Design review of a nanobody against a Bacillales manganese transport regulator

Target, the manganese transport regulator: MVISANKEKYLIEIYSNQDNEGYTRVSDLAKSLQVSVPSVSKMAKKLKDEELIEFQRYKMIKLTEKGEEVCKHLLENRHVLVQFLRYIGVDEDKVENEVKSIENTFSRDVIHLIDRFLKNTSME

Starting nanobody: EVQLVESGGGLVQPGRSLTLSCAASGFRVSYAYMGWYRQAPGKQRELVAAIELEFTYYADSVKGRFTISRDNAKNSIYLQMNSLRPEDTALYYCARISPVLPLTYVVWGQGTQVTVSS

A model of the two together, with the target as the first chain:
Amino acid sequence: MVISANKEKYLIEIYSNQDNEGYTRVSDLAKSLQVSVPSVSKMAKKLKDEELIEFQRYKMIKLTEKGEEVCKHLLENRHVLVQFLRYIGVDEDKVENEVKSIENTFSRDVIHLIDRFLKNTSME
Amino acid sequence: EVQLVESGGGLVQPGRSLTLSCAASGFRVSYAYMGWYRQAPGKQRELVAAIELEFTYYADSVKGRFTISRDNAKNSIYLQMNSLRPEDTALYYCARISPVLPLTYVVWGQGTQVTVSS
């Protein structure tokens, strides 16, 4: 759980911190994740070994096509959970923190079923 | 360096409209989780609207009146505020919301004042 969730956090932060050319600096990633540069480098090696990122010169990271696709699915799933928490009446000021607590615990199949449920109820 | 600069606030009469702008630098808004928060005197800062990918979110108090949008070419986000009410009076903040860390790690702009009064 923790290792899988941590890997996902890194991918999402790499995606959201891209510059105009699609690169993310290791130092910026370390700052945004509140971890050390060595910790970023260690995780980046794992992500590279899984072909989710490329290490570029000057400590820059770029998502592969596979890595970008994974990020987009993770963010779409997060949106489904946000919609679900809102639907069941979670206060807006709590939604973000609640989503972050649960987003890595539900399987894709469960999130898909939640999405289908939400789409059926919003046919109004 | 990540920076957010808000503009477009002002004094307006009830029922009128304003558009707030937020120019971002140091990152691309197209990939980021962005939002507008507001804080009225004596109250807690509250999320008003947010945008991530193609998805938008609105507080119940502003649904149907406010619209968040993004212009990737200008690297900016906007808040169109229609049918303004006195209770919309607040300091409005552009925010870059961390997709993975608690809300205590939000990057904030300086804020732009919106005052809705006769």
């Amino acid at each position: 759980m923790v290792i899988s969730a941590n890997k996902e956090k890194y991918l999402i932060e790499i995606y959201s911190n891209q510059d105009n050319e699609g690169y993310t600096r290791v130092s910026d990633l370390a700052k945004s994740l509140q971890v050390s540069v060595p910790s970023v480098s260690k995780m980046a090696k794992k992500l590279k070994d899984e072909e989710l990122i490329e290490f570029q010169r000057y400590k820059m990271i770029k998502l592969t096509e596979k890595g970008e696709e994974v990020c987009k699915h993770l963010l779409e799933n997060r949106h489904v959970l946000v919609q679900f928490l809102r639907y069941i009446g979670v206060d807006e000021d709590k939604v973000e923190n609640e989503v972050k607590s649960i987003e890595n615990t539900f399987s894709r199949d469960v999130i898909h079923l939640i999405d289908r449920f939400l789409k059926n109820t919003s046919m109004e | 360096e990540v920076q957010l600069v808000e503009s477009g606030g002002g004094l307006v009469q009830p029922g009128r409209s304003l558009t707030l702008s937020c120019a971002a630098s140091g990152f691309r808004v197209s990939y980021a989780y962005m939002g507008w928060y507001r804080q009225a005197p004596g109250k807690q800062r509250e999320l008003v609207a947010a945008i991530e990918l193609e998805f938008t979110y609105y507080a119940d108090s502003v649904k149907g009146r406010f619209t968040i949008s993004r212009d990737n070419a200008k690297n900016s986000i906007y808040l169109q505020m229609n049918s303004l009410r006195p209770e919309d009076t607040a300091l409005y903040y552009c925010a870059r919301i961390s997709p993975v860390l608690p809300l205590t790690y939000v990057v904030w702009g300086q804020g732009t004042q919106v005052t809705v009064s006769s």

The site lay mostly on target helices, together with the loop around N20. In the starting design, CDR1 of the binder met target Y15, Q18 to N20, R78 and E96. CDR2 lay against target Y15 and the helical stretch from L75 to R86, while CDR3 reached the surface from K9 to N17, as well as L33, Q34, E96 and K100. Residues are numbered sequentially along each chain, not by an antibody scheme.

All structures and binding effects here were computed rather than measured. Each design was made from and compared with the best one so far, called the parent.

Design 1. Predicted binding to the target after P99->N was greatly reduced. In the parent, this CDR3 proline rested against target I12 and E13. The variant could not be placed reliably, so its contacts were unknown. Asparagine is polar and leaves the backbone freer, and it probably gave up both a nonpolar contact and a restraint on the loop. The swap was dropped.

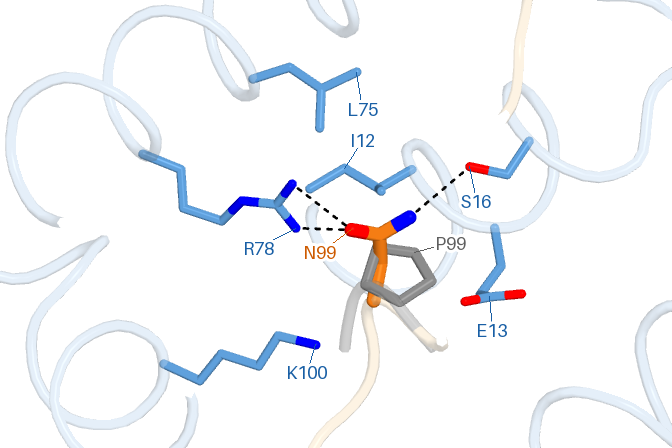
P99->N near target I12, E13 and S16, with the old side chain in gray, the new one in orange and target residues in blue. Each close-up shows one of several predicted models, with close polar atoms joined by dashes; a bond that most other predictions lack is treated as absent in the text.

Design 2. The next swap was L53->K, and modelled binding worsened. L53 in CDR2 had sat against target Y15 and L75, an aromatic and aliphatic patch well suited to leucine. No dependable pose emerged with lysine, but the cost of putting a charge on that patch was a plausible cause. Leucine stayed.

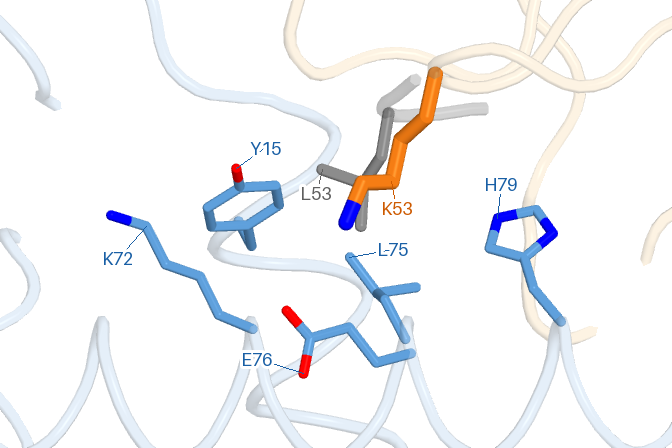
L53->K with target Y15, K72 and L75.

Design 3. The binder carrying P99->D fell far short of the parent in predicted binding. Its position on the target was again uncertain. Aspartate would share the drawbacks of asparagine against target I12 and add a negative charge near E13. Since the neutral swap had also fared badly, loss of the proline ring seemed a better explanation than charge alone. P99 was kept.

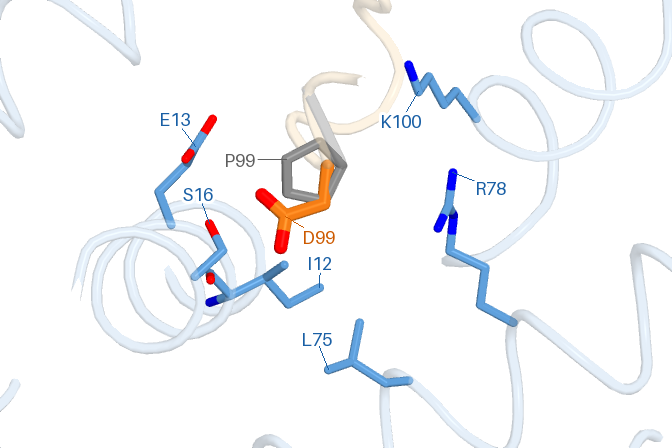
P99->D laid onto the parent's pose, with target I12, E13 and S16.

Design 4. The binder was changed by Y33->D/L101->G, and the computed outcome was a steep decline. Y33 in CDR1 had lain against target R78 and E96 and hydrogen-bonded to E96. L101 in CDR3 had contacted target L33, with its backbone bonded to K100. The variant gave no trustworthy pose. Aspartate may have repelled E96, and glycine may have removed packing and loosened the loop, but their shares could not be separated. Neither was retained.

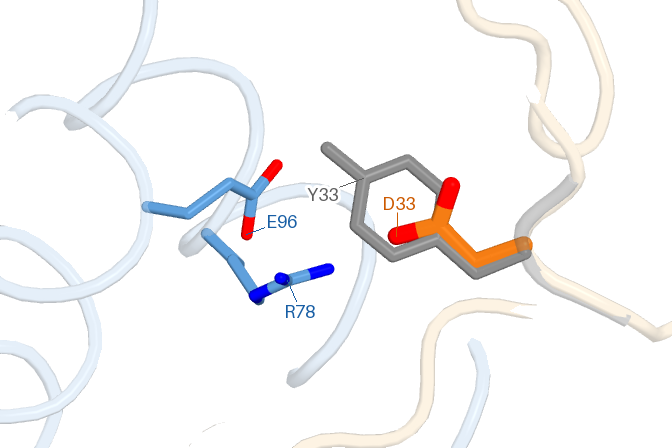
Y33->D laid onto the parent's pose, with target R78 and E96.

Design 5. After Y31->T/Y57->I, predicted binding improved. In CDR1, Y31 had leaned on target Y15 and Q18; the smaller T31 still met Y15 and also hydrogen-bonded to its backbone. In CDR2, Y57 had rested on target R86, whereas I57 only grazed V82 and R86. Binder R28 also gained a hydrogen bond to the backbone of target N20. A short hydroxyl side chain may have let CDR1 settle more closely, although neither swap was tested alone. This design became the parent.

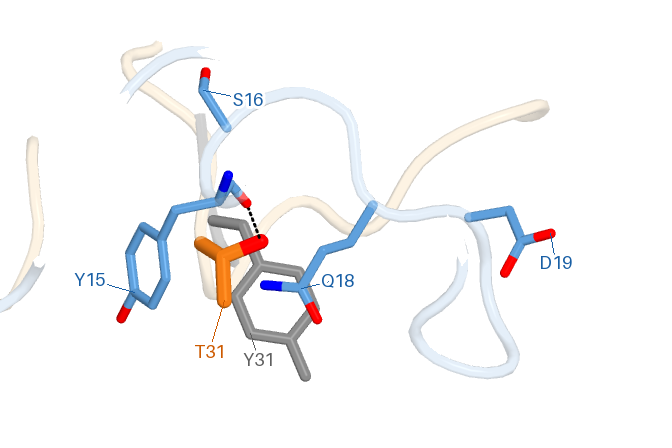
Y31->T with target Y15, S16, Q18 and D19.

Design 6. Here the swap was Y58->W, and modelled binding held about level. Y58 in CDR2 had only brushed target R86 and E92, and tryptophan made similarly faint contact with R86. Elsewhere, binder Y105 lost its contact with target Q34. The position appeared too peripheral for a larger ring to add much, and the parent was kept.

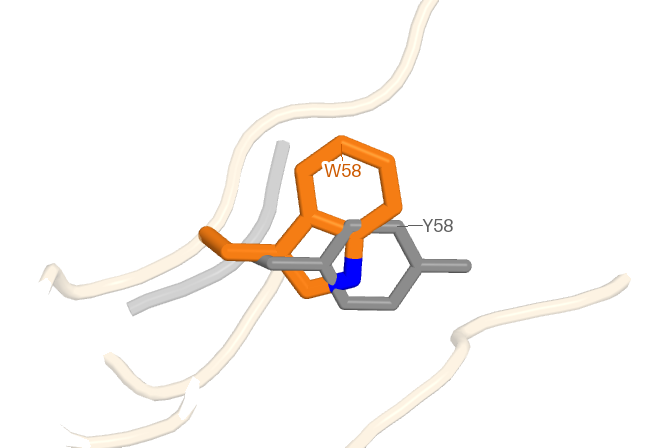
Y58->W, with no target residue close enough to be drawn.

Design 7. The binder carrying Y33->L was predicted to underperform the parent. The CDR1 tyrosine had both touched and hydrogen-bonded to target E96, while leucine found no consistent partner. Leucine is shorter and has no hydroxyl to offer a carboxylate, which probably accounted for the loss. Y33 remained.

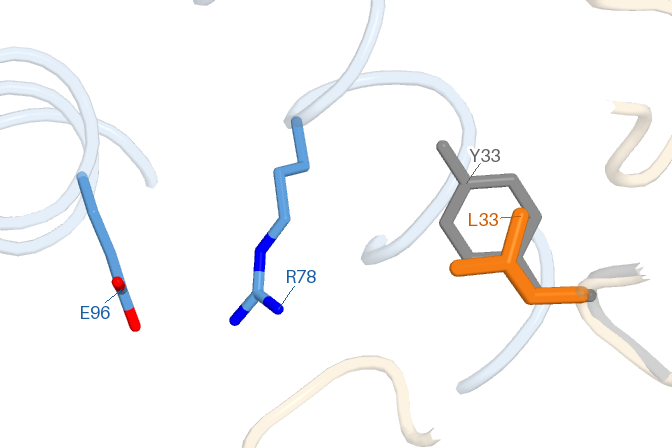
Y33->L with target R78 and E96.

Design 8. The change was L103->E, and the computed outcome was an improvement. L103 in CDR3 had lain against target E96, so glutamate brought like charges close together, which is normally unfavorable. Other contacts shifted too. The backbone of binder V100 gained a hydrogen bond to target E13, and binder D60 no longer sat near the like charge of target E92. Against that, the backbone bond from binder L101 to target K100 was lost, as was the contact of binder Y105 with target Q34. The binder may have settled into a better overall fit, but the contacts did not clearly explain the gain. This became the parent, carrying T31, I57 and E103.

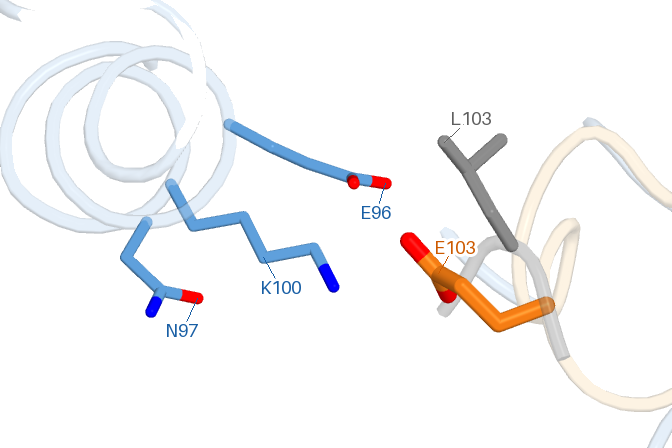
L103->E with target E96, N97 and K100.

Design 9. Predicted binding after S98->Y/L101->Q was sharply reduced. In the parent's CDR3, S98 hydrogen-bonded to target E13, and L101 lay against target L33 and Q34. The variant's placement was too uncertain to interpret. Tyrosine may have been too bulky for the serine's position, and glutamine too polar for L33; either or both could have been responsible. The pair was discarded.

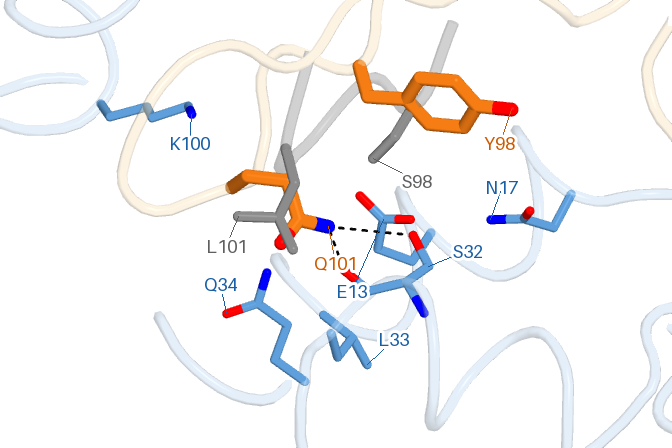
S98->Y/L101->Q with target E13, N17, L33 and Q34.

Design 10. This time the swap was E52->R, and modelled binding worsened. In the parent, E52 in CDR2 touched target L75 and hydrogen-bonded to H79. Arginine kept the L75 contact and formed a salt bridge with target E96, but it lost the H79 bond and put a positive charge beside target R78. Those costs apparently outweighed the new salt bridge, and E52 stayed.

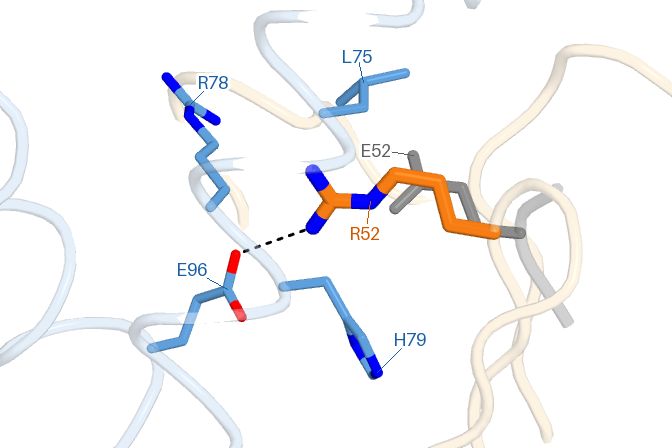
E52->R with target L75, R78, H79 and E96.

Design 11. With F55->R/L101->S, the binder trailed the parent in predicted binding. F55 in CDR2 had covered target E76 and H79; arginine kept only H79 and came near the positive charge of target R86. In CDR3, serine gave up the leucine's packing against target L33 and Q34 for glancing contact with E13 and S32. Both swaps reduced packing, so neither could be singled out, and neither went forward.

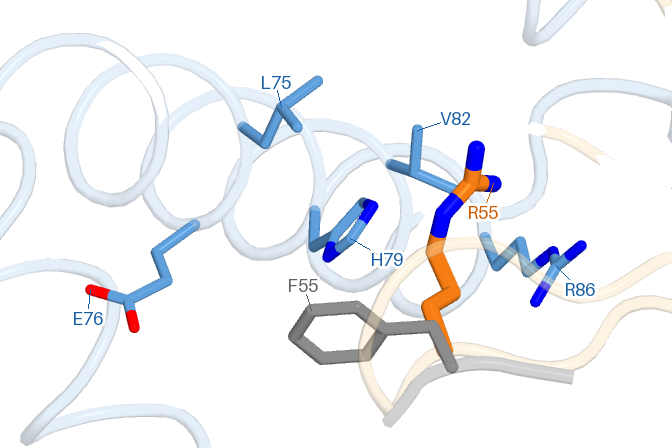
F55->R with target E76, H79 and R86.

Design 12. The binder received R28->F, and the computed outcome was a decline. Phenylalanine preserved this CDR1 position's backbone-to-backbone hydrogen bond with target Q18 and its contact with N20. It lost the bonds that arginine had made to the backbone of target D19 and N20. This suggested that the target loop rewarded a hydrogen-bond donor more than bulk alone. R28 was retained.

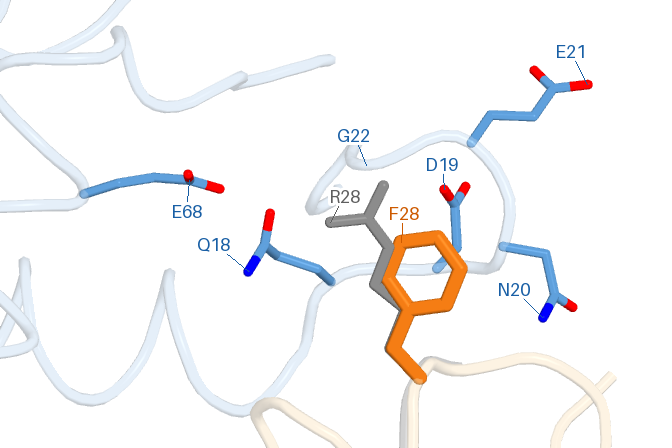
R28->F with target Q18, D19 and N20.

Design 13. Following L53->P/L101->D, predicted binding was much weaker. The swaps removed the CDR2 leucine that met target Y15 and L75 and the CDR3 leucine that met L33 and Q34. No reliable bound arrangement was found. Proline could have distorted CDR2, and aspartate would be a poor partner for nonpolar L33, but the result did not distinguish between them. The parent stood.

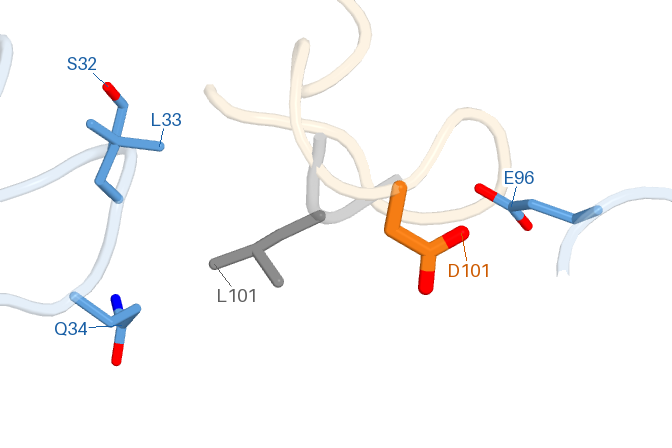
L101->D laid onto the parent's pose, with target S32, L33 and Q34.

Design 14. The swap examined was E52->I, and modelled binding worsened. Isoleucine still touched target L75 but could not hydrogen-bond to H79, and a new bond from the backbone of binder Y58 to target R86 evidently did not compensate. Arginine and isoleucine had both kept L75 and lost H79, which pointed to the glutamate's polar interaction as its useful feature. E52 was kept.

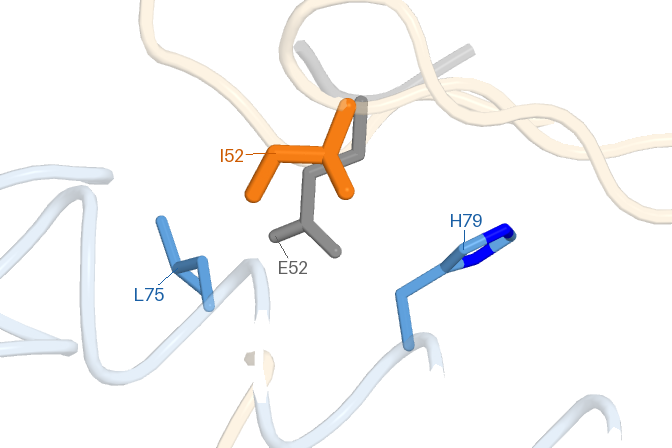
E52->I with target L75 and H79.

Design 15. The binder carrying F55->Y roughly matched the parent in predicted binding. Tyrosine stayed against target H79, though it no longer packed against E76. An aromatic ring on H79 seemed sufficient at this CDR2 position, with no evident benefit from the hydroxyl. The swap was not adopted.

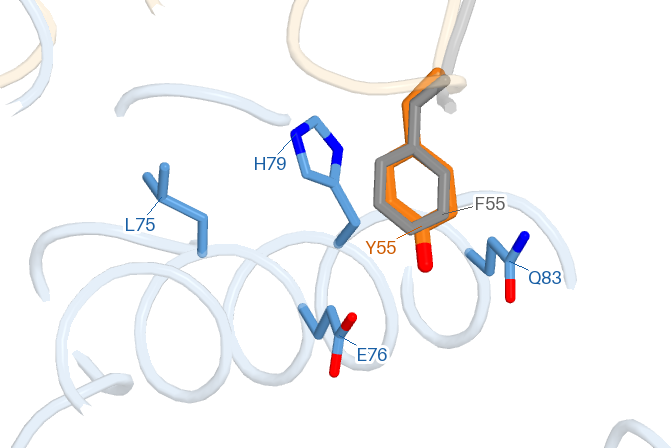
F55->Y with target E76, H79 and Q83.

The best overall was design 8, which carried Y31->T/Y57->I/L103->E. It was predicted to bind far better than the starting nanobody, with moderate confidence in its modelled interface.

Final sequence: EVQLVESGGGLVQPGRSLTLSCAASGFRVSTAYMGWYRQAPGKQRELVAAIELEFTIYADSVKGRFTISRDNAKNSIYLQMNSLRPEDTALYYCARISPVLPETYVVWGQGTQVTVSS

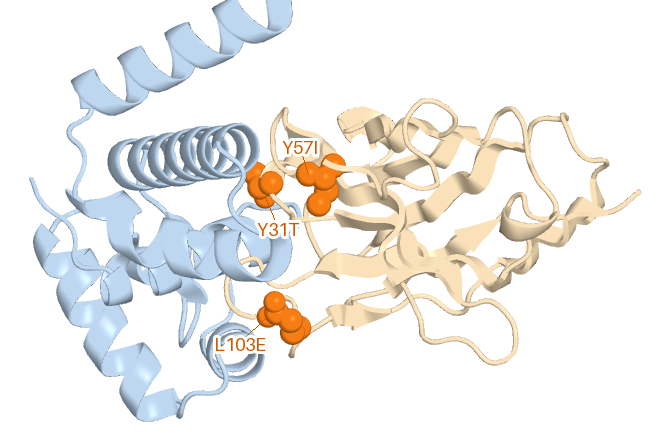
The whole final complex, with the target in pale blue, the binder in pale orange and the side chains changed by Y31->T/Y57->I/L103->E as orange spheres.

The predictions favored a binder that combined nonpolar packing on the target's helices with well-placed hydrogen bonds. For packing, they preferred proline at binder position 99 against target I12 and E13, leucine at 53 against Y15 and L75, and phenylalanine or tyrosine at 55 against H79. For hydrogen bonds, they preferred arginine at 28 for the target backbone at D19 and N20, and glutamate at 52 for H79. Tyrosine beat leucine at 33, although its bond to target E96 was not among the final design's main contacts.

Support for other binder positions was less direct. T31 and I57 were favored as a pair, and E103 was favored despite the nearby target E96. Every design that replaced S98 or L101 fared worse, but always with a second swap, so a small hydroxyl at 98 and a nonpolar side chain at 101 remained sensible defaults. A larger ring at 58 added nothing. Above all, the predictions argued against putting a polar or acidic residue in place of P99, followed by placing a charge on the target's Y15 and L75 patch or giving up the side-chain hydrogen bonds of binder positions 28, 33 and 52.